Client: The target is dihydrofolate reductase from an uncultured bacterium: MPEIIESEIVKPEIIGIAAVAANGVIGASNDIPWRIPADWQRFKALTMGNVLIMGRKTFESIGKPLPGRTSIVVTRNTSVEIEGAMVVHSLEDALAEARKIEASEVFIIGGGELYTQAQHLADRLYVTEVHSAFEGDTYFAIEDPTTWTENKRVHHGTDERHIFPFDFVDYFRQE

The starting minibinder is: NVLDEFEKDLKELEELANNDRKFEEFKKRAKIVEKKFERVEKEAKRLGLDPKEIKRVSDELDLILAQAKGIQ

Co-folded model of the target and the binder:
């Protein structure tokens, strides 16, 4: 019988997922200045059953591990322990743990420091582009647009549940 | 049972969470529902209800609350 490939380490698709205002804001004083129910529904649909990699502040904003997902929290603080989540000390370590559990996809969900690192490693970016400007202190921008190809853009206007128009945009790493 | 009755509160809270135009109403109701769950959870444990069902309801509440906080 041929050697069984089941022992090979699965290399996960690395996906950054973020919502960004027209002026680049992703947060203000540990809060998000908008609410977009459709974006949360999309986030849940994309991430359910998958690995989430996040910084400590993002975890604290959520409060508890999101049900149905595997949470990996990145922090430099070696004394932090979180019930129901794996704590690691670098993005590289988080990715190594995802490989050990043979995840097919991993989602980097913030905050700003991890998004900056993710742009150098991710295979895809799923960006919700909110078509309004907001005051804020935390920002995200694609550092080098030539490394990304816009694969898909879906527009959503305002409606009875959404105050702000937005696009769901899929960016794939070029080459 | 007490968990089943609480599920109605969760459904109502979720409806508010799914409407950005009702976010202030959601915040007020969420505080009430969170405090109510503390009592419901204690009662469910006292009555010996299935711990898995208690956790399922707790997880549902946590998902609704996380939706309103968003992801940074």
């Amino acid at each position: 019988m041929p050697e069984i490939i089941e022992s090979e380490i699965v290399k996960p698709e690395i996906i950054g997922i973020a919502a960004v205002a027209a002026n680049g804001v992703i947060g203000a004083s540990n809060d998000i200045p908008w609410r977009i129910p459709a974006d949360w529904q999309r986030f849940k649909a994309l991430t359910m059953g998958n690995v989430l990699i996040m910084g400590r502040k993002t975890f604290e904003s959520i409060g508890k591990p999101l049900p149905g997902r595997t949470s990996i929290v990145v922090t430099r603080n070696t004394s932090v322990e979180i019930e129901g989540a794996m704590v690691v000390h670098s993005l590289e370590d988080a990715l190594a743990e995802a490989r050990k559990i043979e995840a097919s996809e991993v989602f980097i969900i913030g905050g700003g420091e991890l998004y900056t690192q993710a742009q150098h490693l991710a295979d895809r970016l799923y960006v919700t582009e909110v078509h309004s400007a907001f005051e804020g202190d935390t920002y995200f921008a694609i550092e080098d647009p030539t490394t990304w190809t816009e694969n898909k853009r879906v527009h959503h206007g305002t409606d009875e549940r959404h105050i702000f128009p937005f696009d769901f945009v899929d960016y794939f790493r070029q080459e | 049972n007490v968990l089943d009755e609480f599920e109605k509160d969760l459904k109502e809270l979720e409806e508010l969470a799914n409407n950005d135009r009702k976010f202030e109403e959601f915040k007020k109701r969420a505080k009430i529902v969170e405090k109510k769950f503390e009592r419901v959870e204690k009662e469910a444990k006292r009555l010996g209800l299935d711990p898995k069902e208690i956790k399922r309801v707790s997880d549902e509440l946590d998902l609704i609350l996380a939706q309103a906080k968003g992801i940074q």

Consultant: Every structure, gain, loss and tie discussed here is a computed estimate rather than a measurement.

Client: What is your verdict on the binder swap Asp62Val?

Consultant: Favourable; predicted binding goes up. In the binder's third helix, Asp62 forms a salt bridge with target Lys64. Valine gives that up but rests against both Lys64 and Pro67, suggesting that a nonpolar group suits the lysine's carbon chain and the proline ring. Val62 enters the working design.

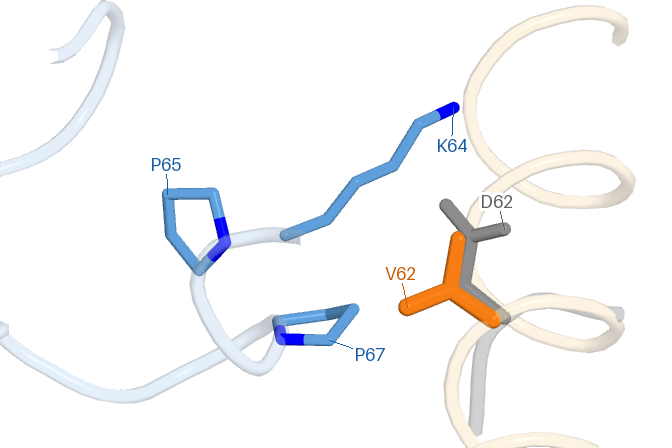
Asp62Val beside target Lys64 and Pro67, with the old side chain gray, the new one orange and target residues blue. The close-ups each come from a single predicted structure, whose polar contacts are dashed; only those that persist from model to model count as bonds in the text.

Client: Does Asp20Asn give the target a stronger partner than the working design?

Consultant: No, a predicted equivalent. This loop residue keeps its backbone hydrogen bond with target Arg161, trades a bond to Ile163's backbone for one to Arg35's, and adds contact with Pro37. Binder Asn18 and Ile71 lose links to target Arg161 and Ile109, respectively. The changes may cancel out, and Asp20 stays.

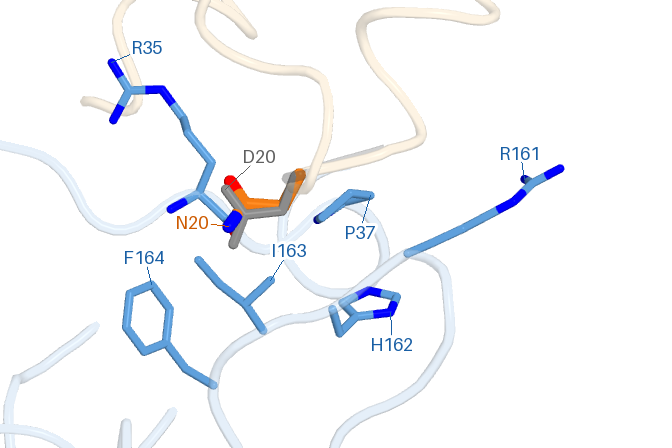
Asp20Asn among target Arg35, Pro37, Arg161 and Ile163.

Client: Is Ser58Asp a help, a hindrance, or neither?

Consultant: Neither, as modelled. Ser58, in the third helix, has no lasting contact with the target, whereas aspartate forms a salt bridge with target Lys64. Such pairs often barely repay the cost of shedding water, which may apply here. Ser58 remains.

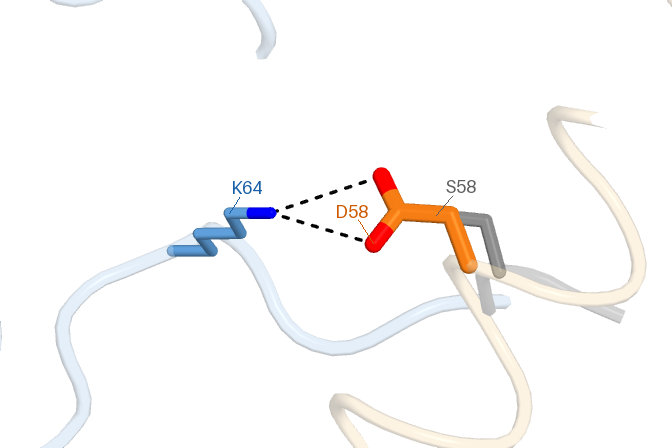
Ser58Asp near target Lys64.

Client: In what direction, if any, does Asn18Ile move binding?

Consultant: Sharply downward, by prediction. Asn18, in the first helix, hydrogen-bonds to target Gln41 and, through its backbone, to Arg161. Isoleucine merely touches Arg161. Its branched, nonpolar side chain cannot hydrogen-bond and may also shift the backbone, so Asn18 stays.

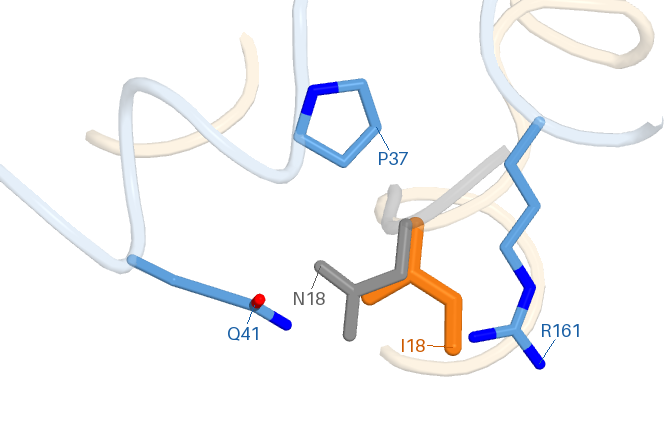
Asn18Ile with target Pro37, Gln41 and Arg161.

Client: Would you keep Gln67Val or drop it?

Consultant: Drop it; predicted binding suffers badly. Both residues lie against target Trp40 from the third helix, and binder Lys69 even gains contact with target Ser61. The contacts don't explain the loss, though valine's poor fit to helices could contribute.

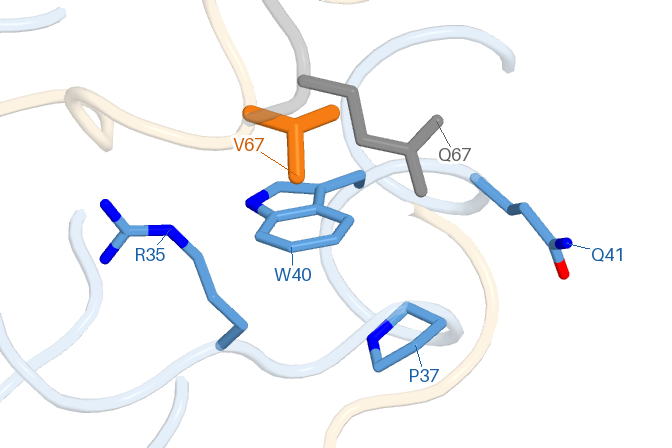
Gln67Val beside target Pro37, Trp40 and Gln41.

Client: Classify binding after Arg21Ser as increased, decreased, or unchanged.

Consultant: Decreased, in the prediction. From the binder's loop, Arg21 hydrogen-bonds to the backbones of target Asp159 and Glu160 and leans on Ile163. Serine, probably too short, holds none of these. Binder Asn18 also lets go of target Gln41, and binder Asn19 of target Arg161, so arginine may steady the whole stretch. It stays.

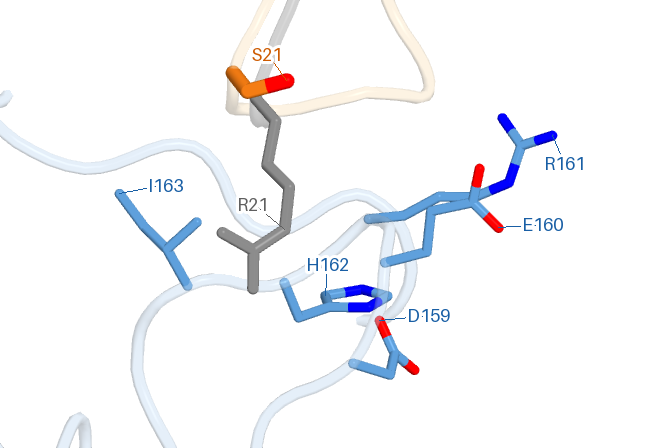
Arg21Ser near target Asp159, Glu160 and Ile163.

Client: What verdict does Gln67Glu get?

Consultant: Unfavourable; computed binding goes down. Glutamate has nearly glutamine's shape and still meets target Trp40, so the contacts offer no explanation. A charge may be harder to accommodate beside that ring than a neutral amide. Gln67 remains.

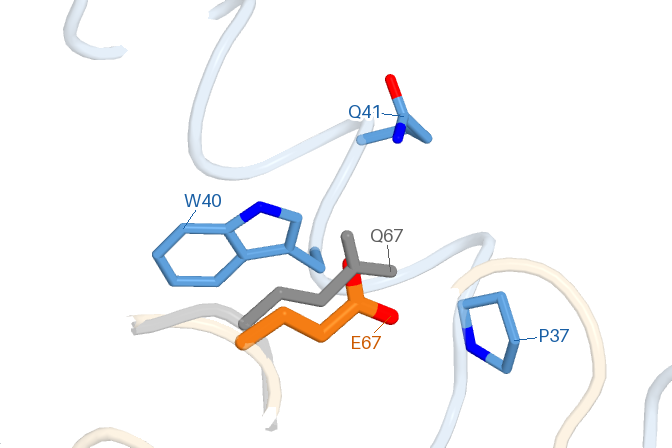
Gln67Glu with target Pro37, Trp40 and Gln41.

Client: Does Gln67Trp make a stronger partner?

Consultant: No, it is predicted to make a weaker one. Tryptophan keeps target Trp40 and also reaches Arg35, Ile36 and Pro37, but binder Ala66 loses its own contact with Trp40. The bulky ring may disturb how the helix sits, despite touching more of the target. The working design keeps glutamine.

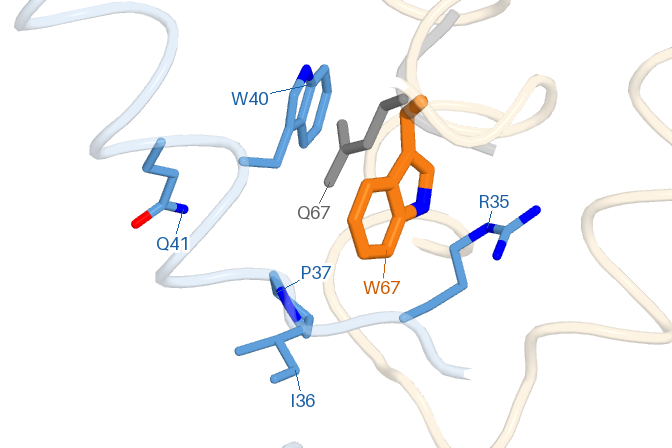
Gln67Trp among target Arg35, Ile36, Pro37 and Trp40.

Client: Does Asn19Trp help, hinder, or do neither?

Consultant: It hinders modelled binding. Loop residue Asn19 touches target Arg161; tryptophan adds Glu160, and binder Glu15 gains a salt bridge to Arg161. However, binder Asn18 loses its hydrogen bonds to target Gln41 and Arg161, and binder Arg21 its bond to target Asp159. Fitting the ring seems to unsettle its neighbours, so Asn19 stays.

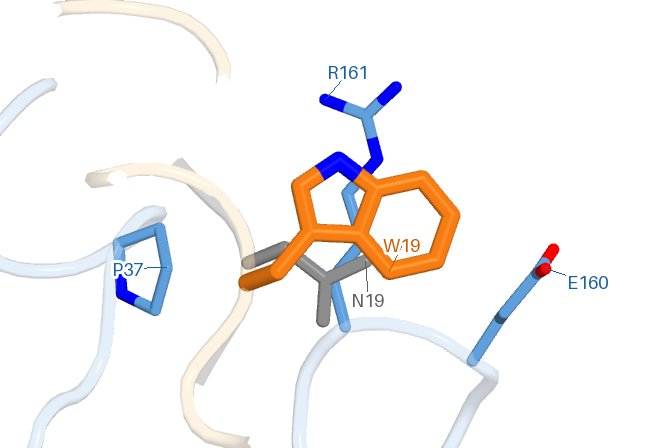
Asn19Trp beside target Glu160 and Arg161.

Client: Which way, if any, does Gln72His move binding?

Consultant: Predicted binding stays put. At the binder's last position, either residue lies against target Asn30 and Ile32 and bonds through its backbone to Thr58. Histidine also reaches target Gly27, apparently to little effect. Gln72 is retained.

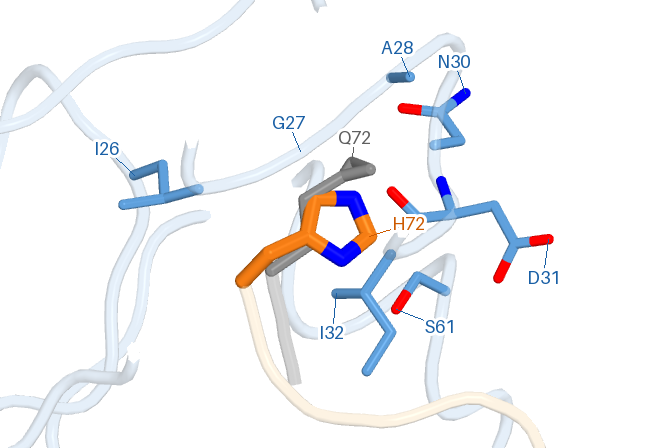
Gln72His near target Gly27, Asn30 and Ile32.

Client: Is Leu63Lys one to keep or drop?

Consultant: Drop it; expected binding falls steeply. Leu63, in the third helix, rests on target Pro67. With lysine, the binder cannot be placed reliably, so its contacts are unknown. Repulsion from the target's nearby Lys44 and Arg69 is a plausible cause.

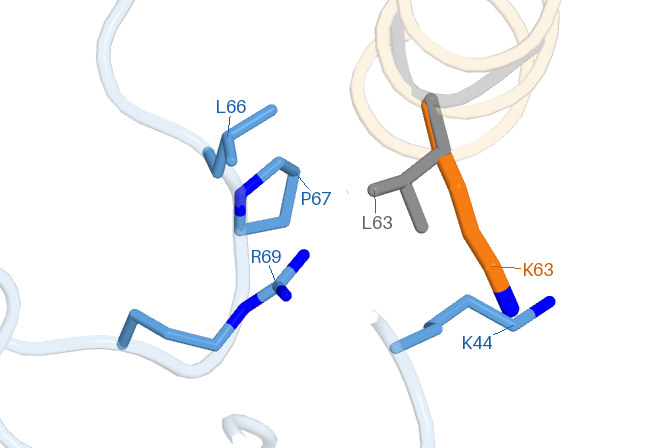
Leu63Lys laid onto the working design's pose, near target Lys44, Pro67 and Arg69.

Client: With Leu63Glu, is binding increased, decreased, or unchanged?

Consultant: Greatly increased, by prediction. In place of leucine's contact with target Pro67, glutamate forms a salt bridge with Arg69, hydrogen-bonds to Trp40 and lies along Lys44. An acid appears to complement this positive patch, which also fits the lysine result. Binder Asp20 gains contact with target His162, while binder Asn18 loses its bond to target Gln41, which therefore looks dispensable. This step adds Glu63 to the working design.

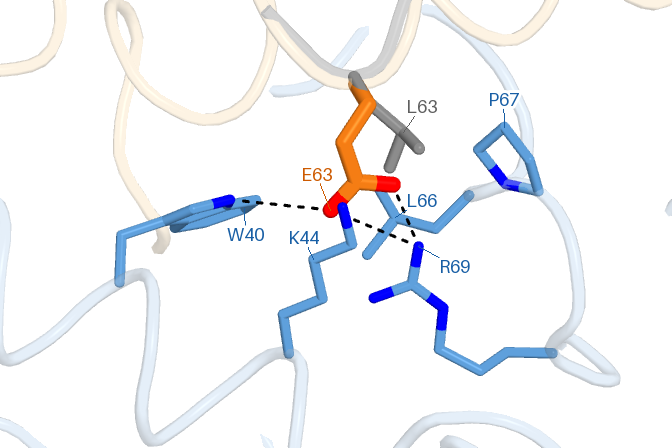
Leu63Glu among target Trp40, Lys44, Pro67 and Arg69.

Client: How do you judge Glu63Tyr?

Consultant: Very unfavourable; computed binding drops a long way. Tyrosine touches target Lys44, Met48, Pro67 and Arg69, hydrogen-bonding to Arg69 and the Pro67 backbone. But the salt bridge and the Trp40 bond disappear, as does binder Asp20's contact with target His162. Broader contact seems a poor substitute for the charge, and Glu63 stays.

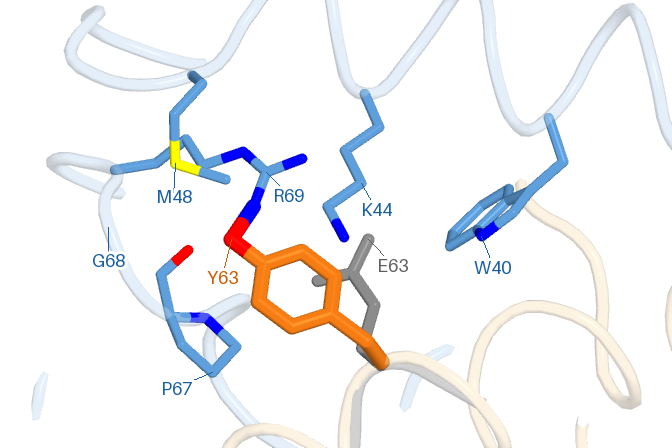
Glu63Tyr with target Trp40, Lys44, Met48, Pro67 and Arg69.

Client: Would Ile71Leu give the target a stronger partner?

Consultant: No, an equivalent one, as modelled. From the binder's tail, both isomers nestle among target Trp40, Phe43, Ile62 and Ile109, a hydrophobic pocket that seems to accept either shape. Binder Asp20 picks up target Pro37, and binder Lys69 picks up target Arg35 and Ser61, without evident benefit. Ile71 remains.

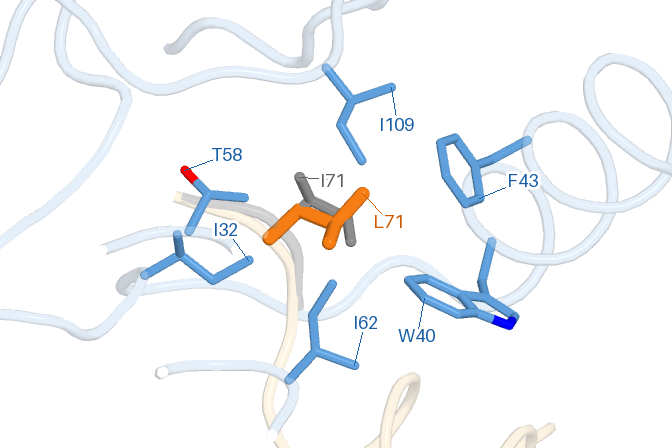
Ile71Leu among target Trp40, Phe43, Ile62 and Ile109.

Client: Would you call Ala66Gln a help, a hindrance, or neither?

Consultant: A predicted hindrance. Ala66, in the third helix, sits against target Trp40. Glutamine keeps that, reaches target Leu66 and bonds to the backbones of Ile62 and Lys64. Some contacts form elsewhere too, but binder Glu63 loses its bond to Trp40, and binder Asp20 loses target His162 and its bond to Ile163. The longer side chain may displace more useful interactions, so Ala66 stays.

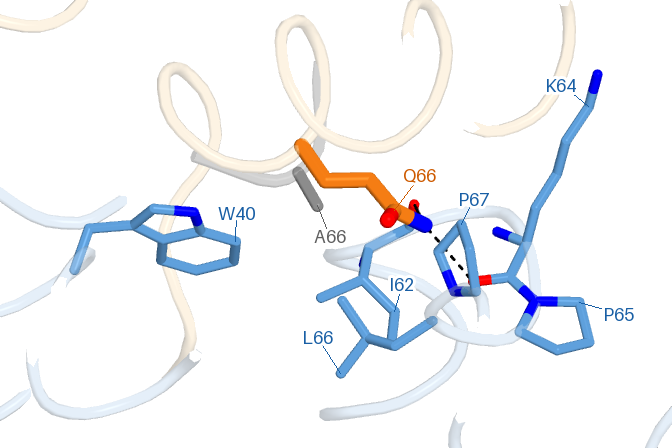
Ala66Gln beside target Trp40, Ile62, Lys64 and Leu66.

Client: Does Phe23Trp move binding in either direction?

Consultant: No, computed binding holds level. At this second-helix position, either ring lies against target Arg35, and the larger one finds no new partner. Phe23 is retained.

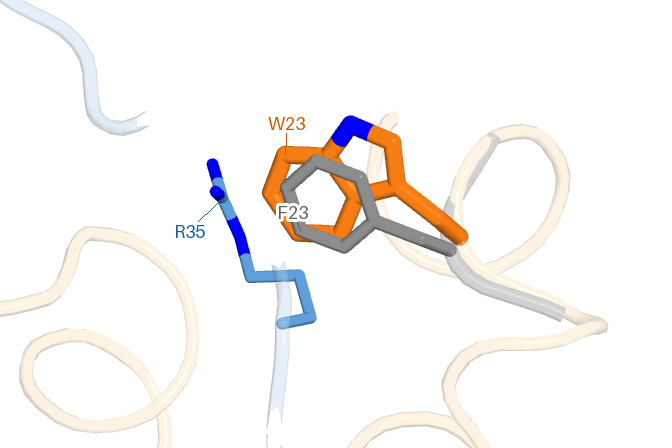
Phe23Trp next to target Arg35.

Client: Would you keep or drop Phe23Asp?

Consultant: Either way; predicted binding hardly shifts. Aspartate still touches target Arg35 and adds a salt bridge to it, perhaps just making up for the lost ring. Binder Asp20 gains target Pro37, while binder Gln72 loses contact with target Asn30. The working design keeps Phe23.

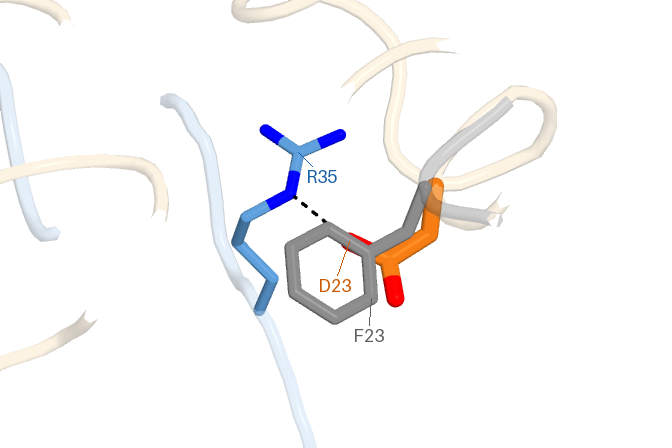
Phe23Asp next to target Arg35.

Client: Which design comes out best overall?

Consultant: The one carrying Asp62Val+Leu63Glu, which is predicted to bind far better than the start and has a confidently modelled interface: NVLDEFEKDLKELEELANNDRKFEEFKKRAKIVEKKFERVEKEAKRLGLDPKEIKRVSDELVEILAQAKGIQ

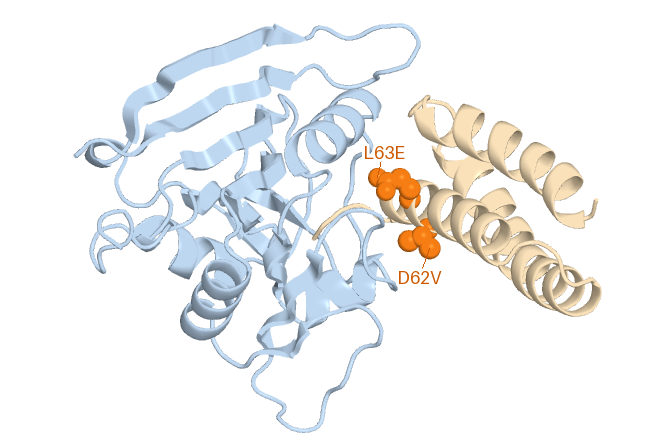
The final complex, with the target pale blue, the binder pale orange and the Asp62Val+Leu63Glu side chains as orange spheres.

Client: What does this target want from a binder?

Consultant: On the binder's third helix, the predictions favour glutamate at 63, facing target Arg69, Lys44 and Trp40, and nonpolar valine at 62, against target Lys64 and Pro67. Around target Trp40, they favour a small alanine at binder position 66 and a neutral glutamine at 67, with isoleucine or leucine at 71 filling the hydrophobic pocket. Binder Asn18, Asn19 and Arg21 are best retained to hold the target loop from Asp159 to Ile163, with aspartate or asparagine at 20. Binder positions 23, 58 and 72 tolerate the swaps tried, without gain.

The predictions argue against lysine or tyrosine at 63, valine, glutamate or tryptophan at 67, isoleucine at 18, serine at 21, and extra bulk at 19 or 66. An added contact or salt bridge is not enough by itself: they favour side chains that suit the local chemistry and leave their neighbours' useful interactions intact.